The starting design is a 73-residue minibinder that lays its first helix across the target, an Activator of Hsp90 ATPase homologue 1/2-like C-terminal domain-containing protein from an Actinomycetes bacterium. All structures and binding effects described here are computed, and none has been measured.

Target sequence: MANDNWVGFAKSPKPDPNLSRLRVEASFDFLLAAEQVFQIVTSAQGLSSWLHKTEKTEVRTSGKIKFLDVAKEFERAVFSLVDIGRRVVINSEIFGEVEISFDKKQQRLDATFTKMVLDADRQELEELFHKCLDDLKTRVGAKS

Starting design: MSSPEQRNLILIILQLESRAKRRGASEKVRRRIERFRRRARRPLSPEEVRRLRRQLKRFARKHRGDFSPYRRR

A model of the two together, with the target as the first chain:
Amino acid sequence: MANDNWVGFAKSPKPDPNLSRLRVEASFDFLLAAEQVFQIVTSAQGLSSWLHKTEKTEVRTSGKIKFLDVAKEFERAVFSLVDIGRRVVINSEIFGEVEISFDKKQQRLDATFTKMVLDADRQELEELFHKCLDDLKTRVGAKS
Amino acid sequence: MSSPEQRNLILIILQLESRAKRRGASEKVRRRIERFRRRARRPLSPEEVRRLRRQLKRFARKHRGDFSPYRRR
Repeated sequence: MANDNWVGFAKSPKPDPNLSRLRVEASFDFLLAAEQVFQIVTSAQGLSSWLHKTEKTEVRTSGKIKFLDVAKEFERAVFSLVDIGRRVVINSEIFGEVEISFDKKQQRLDATFTKMVLDADRQELEELFHKCLDDLKTRVGAKS
Repeated sequence: MSSPEQRNLILIILQLESRAKRRGASEKVRRRIERFRRRARRPLSPEEVRRLRRQLKRFARKHRGDFSPYRRR
């Protein structure tokens, strides 16, 4: 992904043998109202609290996400899916695909990162993504 | 890796390394990115994180062609 294709799993002419899929998952209960959880995973303030410093978001399918970067020339992420109150999918170069699904009745949230990574970066990215999910767990389970 | 801001900085540095490799950046530029990476992994105060981020911002702007997300030659 990082060599020729930055947007997910599109085919490339020459697969880099050092690239492999990293999948980081978590599932946990949330204590906040589902409407608040939706804001946490879609708003700029919400995303900044667990994923990445975010300047603004357009909360709709194909809406843009503007992460704070160091040079302003860097890529913006997008919502590839917004199912209000139920599921959000984000695609970005930094995180790959981020899927958040939550169930109002069961008060249960499922989160997944899926990214093609270099073998040399795998462990560090796995640790960083788990820390993001730990922060999400705290944010949706804590009284704000 | 202790704060969300420091975590964000490390993630950005990894992205810059990936782009620099795709763009064929010079060894000098790649060594500078590795140096940023090592500095960002240390325990840093919030002020040190902000300072490192500003330094990385200036570096990335100076070498803009090496960090473009597009791989065109």

On binder helix 1, R7 forms a salt bridge with target D135, N8 hydrogen-bonds to target H52, and L11 sits among target I94, F95 and L128. Further along, binder Q15, R19 and R22 gather around target E93. Helices 2 and 3 and a loop add flanking contacts. Each trial makes replacements in the parent, the best design at that point, and is compared with it.

Trial 1, L11V/L16Q, is predicted to destabilize the complex severely. Valine shortens the side chain reaching target I94, F95 and L128, while glutamine puts an amide where leucine meets target F74. Lost hydrophobic packing is a plausible cause, but the variant cannot be placed reliably.

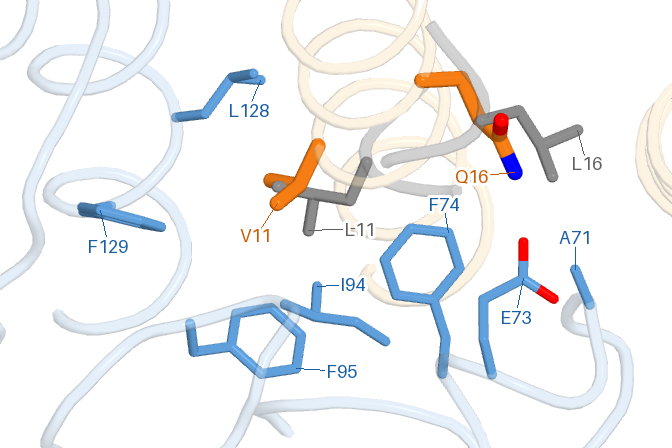
L11V/L16Q near target F74, I94, F95 and L128, with old side chains gray, new ones orange and target residues blue. In every panel, a dashed line is a polar contact in that particular model; the text counts only contacts that most of the models share.

Trial 2, M1W/R7V, is expected to give a much weaker binder. Binder M1 only grazes the target, whereas R7 bonds to target D135 and the W50 backbone and lies along L128, K131 and C132. No dependable pose emerges, though losing the arginine seems the likelier cause.

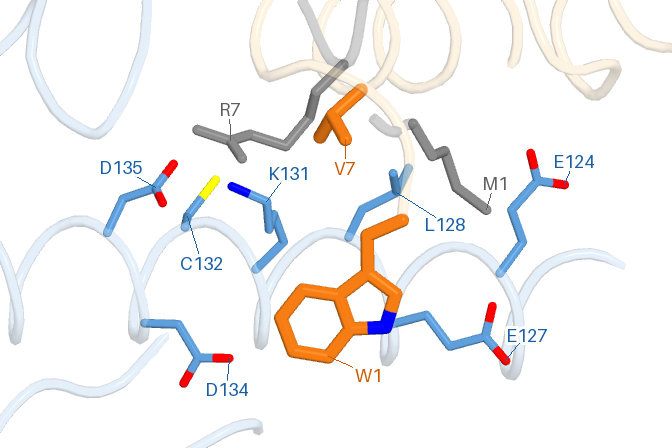
M1W/R7V near target L128, K131, C132 and D135.

In trial 3, R7H/P69D is predicted to destabilize the complex greatly. Histidine is probably too short to span target W50 and D135, and aspartate brings negative charge near target E73, E75 and E93. Without a trustworthy pose, both explanations remain tentative.

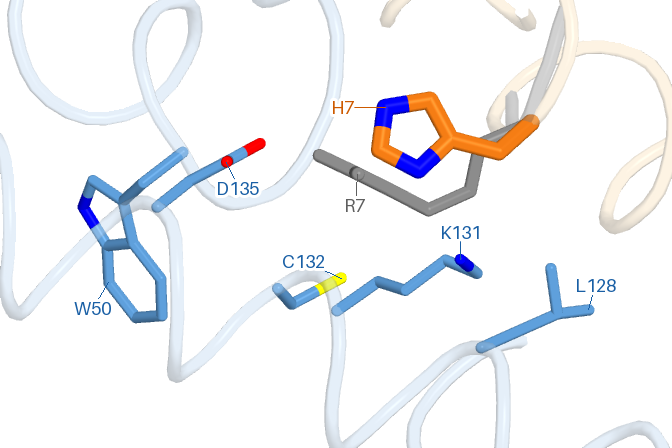
R7H, laid onto the parent's pose, near target W50, L128 and D135.

Trial 4 makes N8S/R71I, and a weaker binder is expected. Serine keeps the hydrogen bond to target H52 but loses the one to the K53 backbone, and I71 gives up a faint contact with target D4. The binder shifts, and its R22 loses the salt bridge to target E93.

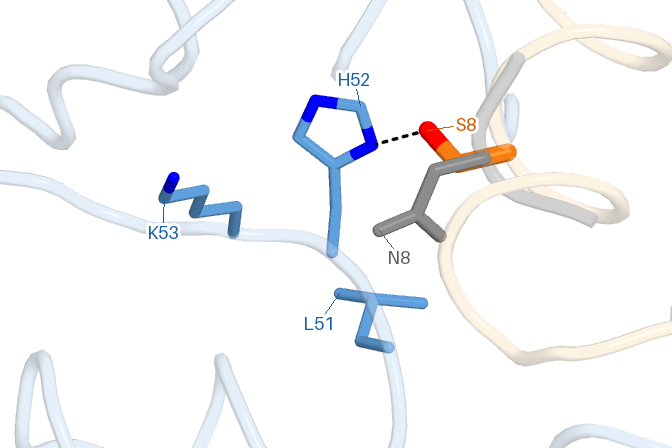
N8S beside target L51, H52 and K53.

Q15I/R22M, in trial 5, is predicted to destabilize the complex sharply. In the parent, Q15 hydrogen-bonds to target E93 and R22 pairs with its charge. Neither new side chain can do so, which may be why no reliable pose is found.

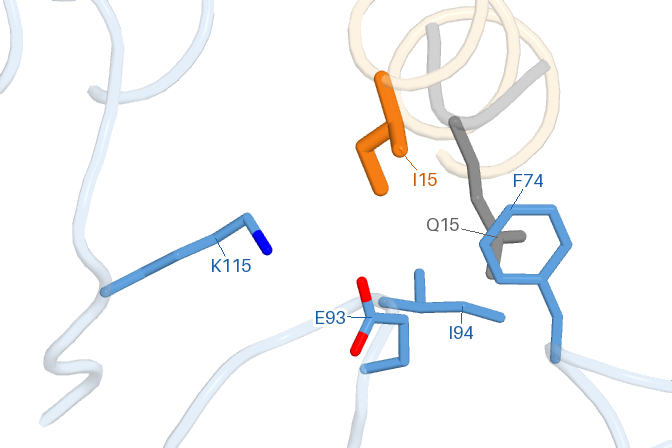
Q15I near target F74, E93, I94 and K115.

With R53Q/F67L, trial 6 is expected to yield a weaker binder. Binder position 53 lets go of target L68 and the D69 backbone, and position 67 leaves target F74. New helix 1 contacts with target K115, L118 and D121 apparently do not compensate.

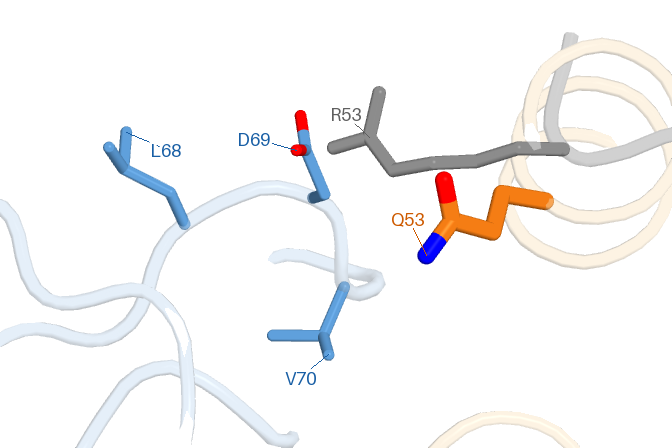
R53Q beside target L68, D69 and V70.

Trial 7, P4R/R53Q, is predicted to stabilize the complex and becomes the parent. Where proline hardly reaches target D135, R4 forms a salt bridge with it and hydrogen-bonds to the target S49 backbone. Binder R7 and N8 gain bonds to the target L51 backbone, and binder E5 pairs with target K53. Since binder Q53 loses contacts, as in trial 6, R4 is the likelier source of the gain.

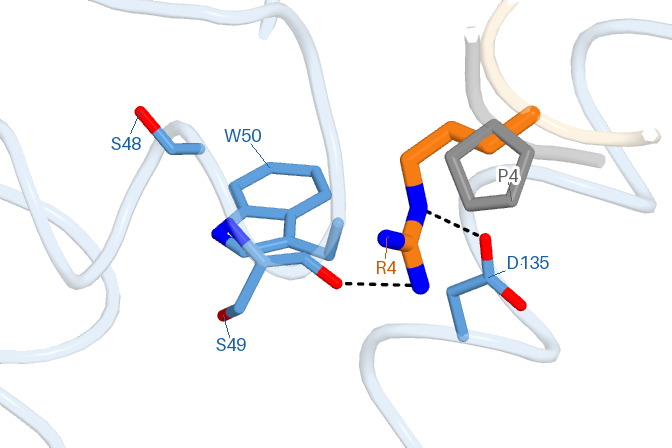
P4R near target S49, W50 and D135.

A much weaker binder is expected from L11E/K57R in trial 8. Glutamate still lies against target F95 and L128 but loses F129, while binder R57 picks up target V70. The cost of burying a charge in a hydrophobic patch probably dominates.

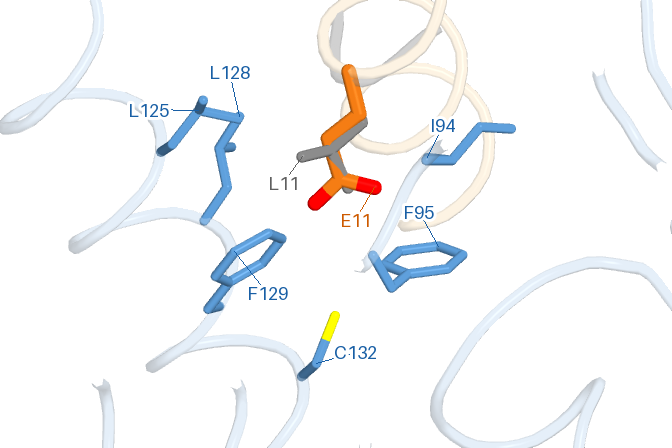
L11E among target I94, F95, L128 and F129.

Trial 9, E5D/F67Y, leaves predicted stability about unchanged. Aspartate preserves the salt bridge to target K53. In a shifted pose, binder Y67 hydrogen-bonds to target E73 and binder R64 pairs with the same residue, but these additions bring no evident benefit.

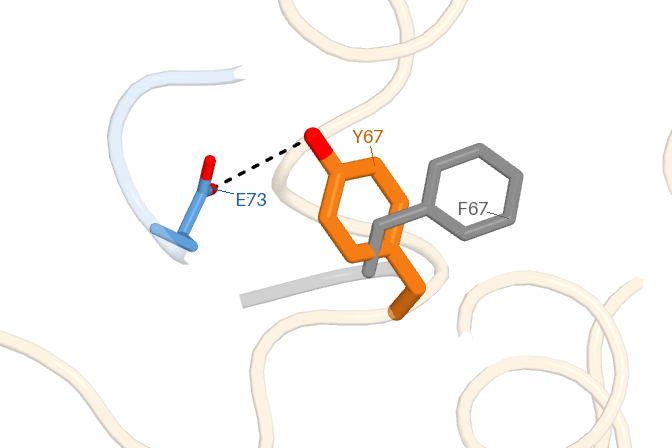
F67Y beside target E73, with the parent laid onto the new pose.

In trial 10, E5I/R7M is predicted to destabilize the complex strongly. Isoleucine drops the salt bridge to target K53. Methionine rests on target E127, L128 and K131 but cannot reproduce arginine's bonds to D135 and the W50 and L51 backbone. The pose shifts and binder R4 takes over those backbone bonds, apparently without making up the loss.

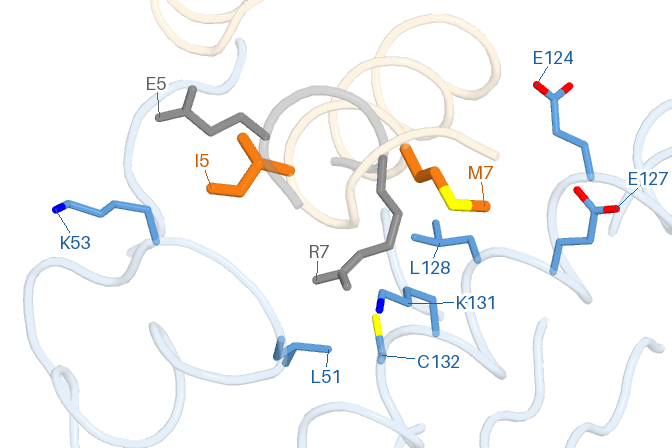
E5I/R7M near target L51, K53, E127, L128 and K131.

The Q15R/R22S variant of trial 11 is expected to be a weaker binder. R15 trades a hydrogen bond to target K115 for salt bridges to D69 and E75, and S22 loses target L19. The binder moves, and its R7 and N8 release the target L51 backbone, which may outweigh the new charge pairs.

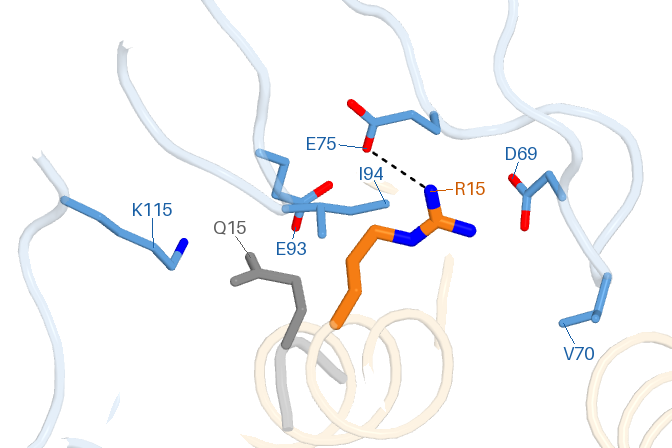
Q15R near target D69, E75, E93 and K115.

Trial 12, L11F/Q15L, is predicted to bind about as well as the parent. Phenylalanine extends the packing to target I94 and C132, while leucine stays against target E93 and I94 without the K115 hydrogen bond. The pose shifts and bonds to the target L51 backbone break, so gains and losses may cancel.

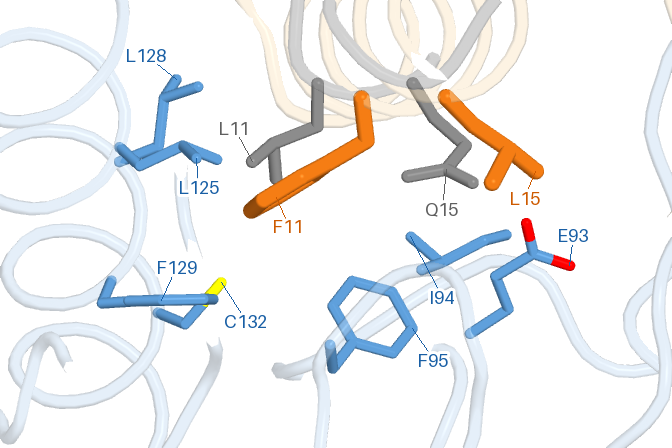
L11F/Q15L among target E93, I94, F95, F129 and C132.

K21A/R22Q, in trial 13, is expected to make a stronger binder and is carried forward. Position 21 only skims target L118 before and after, and position 22 exchanges packing on target L19 for glancing contacts with P13, K14 and P17. Binder E17 now meets target L118, but the contacts do not clearly explain the gain.

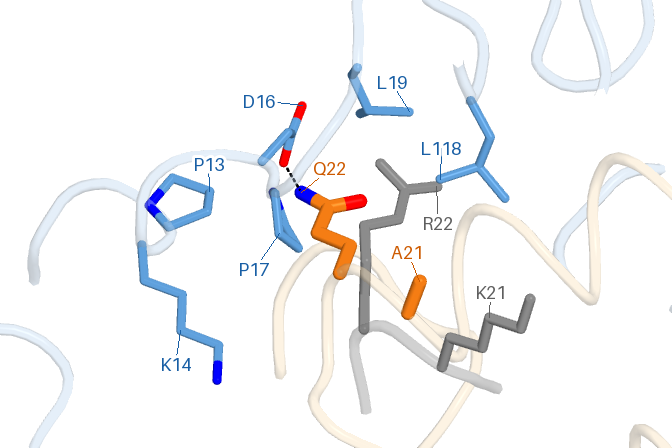
K21A/R22Q near target P13, K14, P17, L19 and L118.

Trial 14, A21G/G24P, is predicted to destabilize the complex. Only alanine's faint contacts with target P17 and L118 disappear, so the cause may lie within the binder: glycine tends to weaken a helix, and proline restricts the following loop.

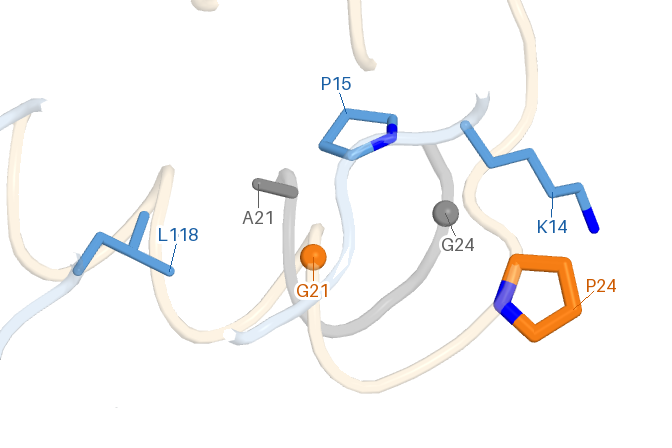
A21G/G24P near target K14, P15 and L118.

For E5D/Q22M in trial 15, predicted binding is essentially unchanged. Aspartate again keeps the salt bridge to target K53, and methionine settles against target L19, where glutamine only brushes nearby residues. That added packing seems to matter little.

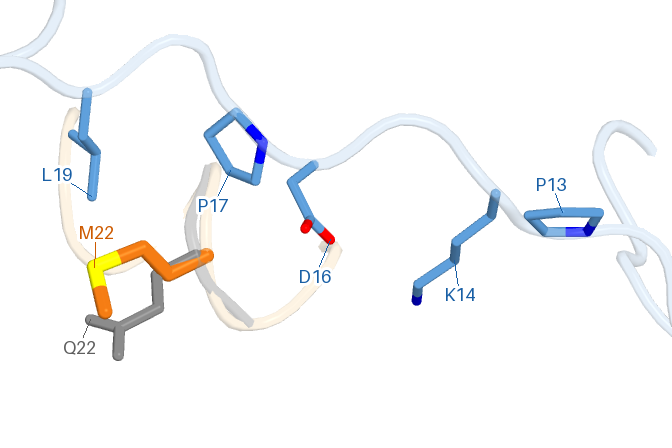
Q22M near target P13, K14, P17 and L19.

Trial 16, R7M/S18D, is expected to produce a far weaker binder. Methionine touches target E127 and L128 but forfeits arginine's salt bridge and backbone bonds, and D18 loses serine's contact with target L118. The pose shifts, separating binder R37 from target D121. The resemblance to trial 10 points to R7, although neither trial isolates it.

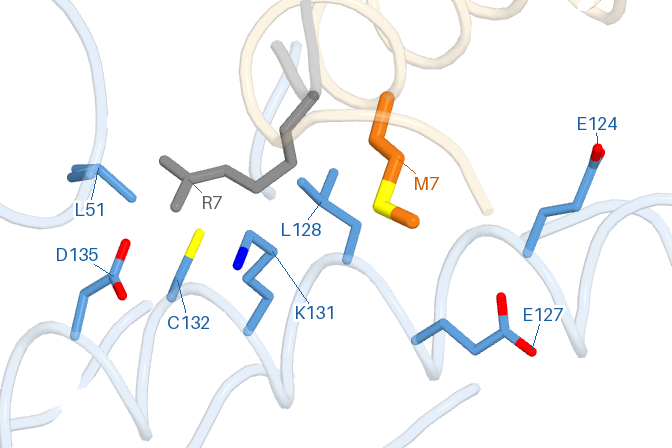
R7M near target L51, E127, L128 and D135.

In trial 17, N8L/R23Y is predicted to destabilize the complex greatly. Leucine lies against target H52 and F95 but cannot make asparagine's hydrogen bonds to H52 and the L51 backbone. Binder Y23 finds new contacts with target K11, S12 and P13, yet the binder moves and its R7 loses the target W50 backbone. Disruption of this polar network is the probable cost.

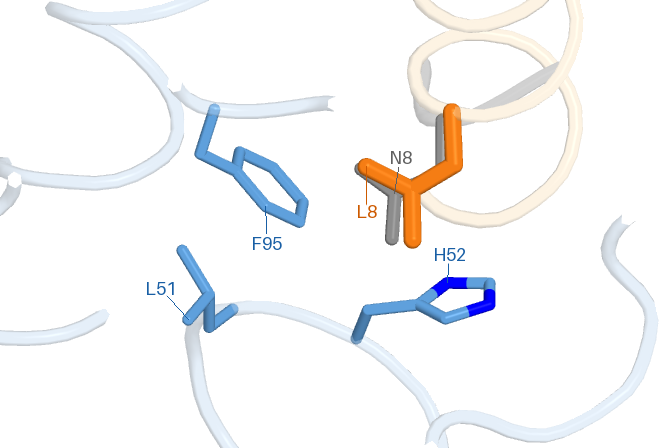
N8L beside target L51, H52 and F95.

Trial 18, L11I/L16H, is predicted to stabilize the complex and is kept. Isoleucine retains target F95, L128 and F129 and adds I94 and L125, while histidine preserves leucine's contact with target F74. A better fit in the hydrophobic patch is a reasonable inference, though either replacement could contribute.

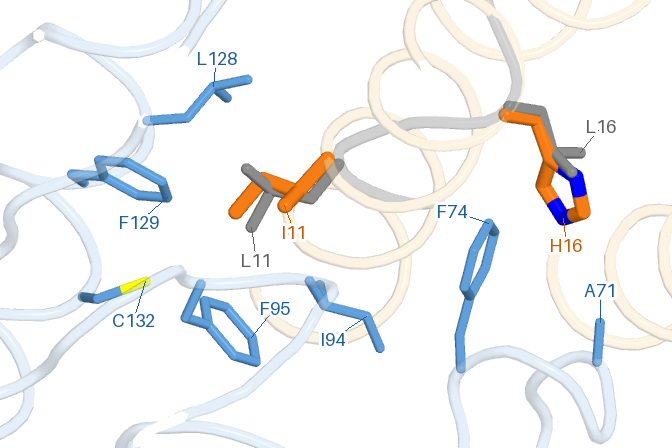
L11I/L16H near target F74, I94, F95, L128 and F129.

The best design overall carries P4R/L11I/L16H/K21A/R22Q/R53Q. It is expected to be a much stronger binder than the starting design, and its interface is modelled with confidence.

Final design: MSSREQRNLIIIILQHESRAAQRGASEKVRRRIERFRRRARRPLSPEEVRRLQRQLKRFARKHRGDFSPYRRR

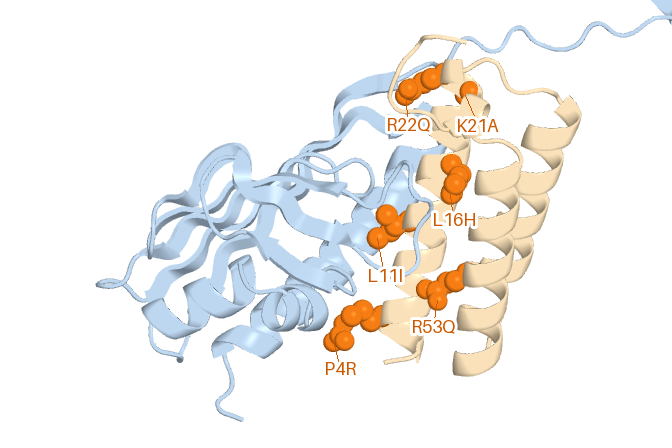
The whole final complex, with the target pale blue, the binder pale orange and side chains that differ from the start as orange spheres.

Against this target, the predictions favor a helix that combines a polar anchor with close hydrophobic packing. The anchor uses arginines at binder positions 4 and 7 to reach target D135 and the S49 to L51 backbone, and asparagine at position 8 to bond with target L51 and H52. Binder position 11 needs a sizeable hydrophobic side chain for target I94, F95, L125, L128 and F129, with isoleucine in the best design and leucine or phenylalanine also accommodated. Binder Q15, H16 and R19 cover target F74, with Q15 bonding to target K115 and R19 to target E93. Either acidic residue suits binder position 5, opposite target K53, and binder positions 21 and 22 need no positive charge.

Because replacements come in pairs, individual effects remain inferences. With that caution, the predictions disfavor replacing binder R7 or N8, shrinking or charging position 11, and introducing glycine and proline around the end of helix 1. Extra peripheral contacts are not expected to repay a disturbed anchor.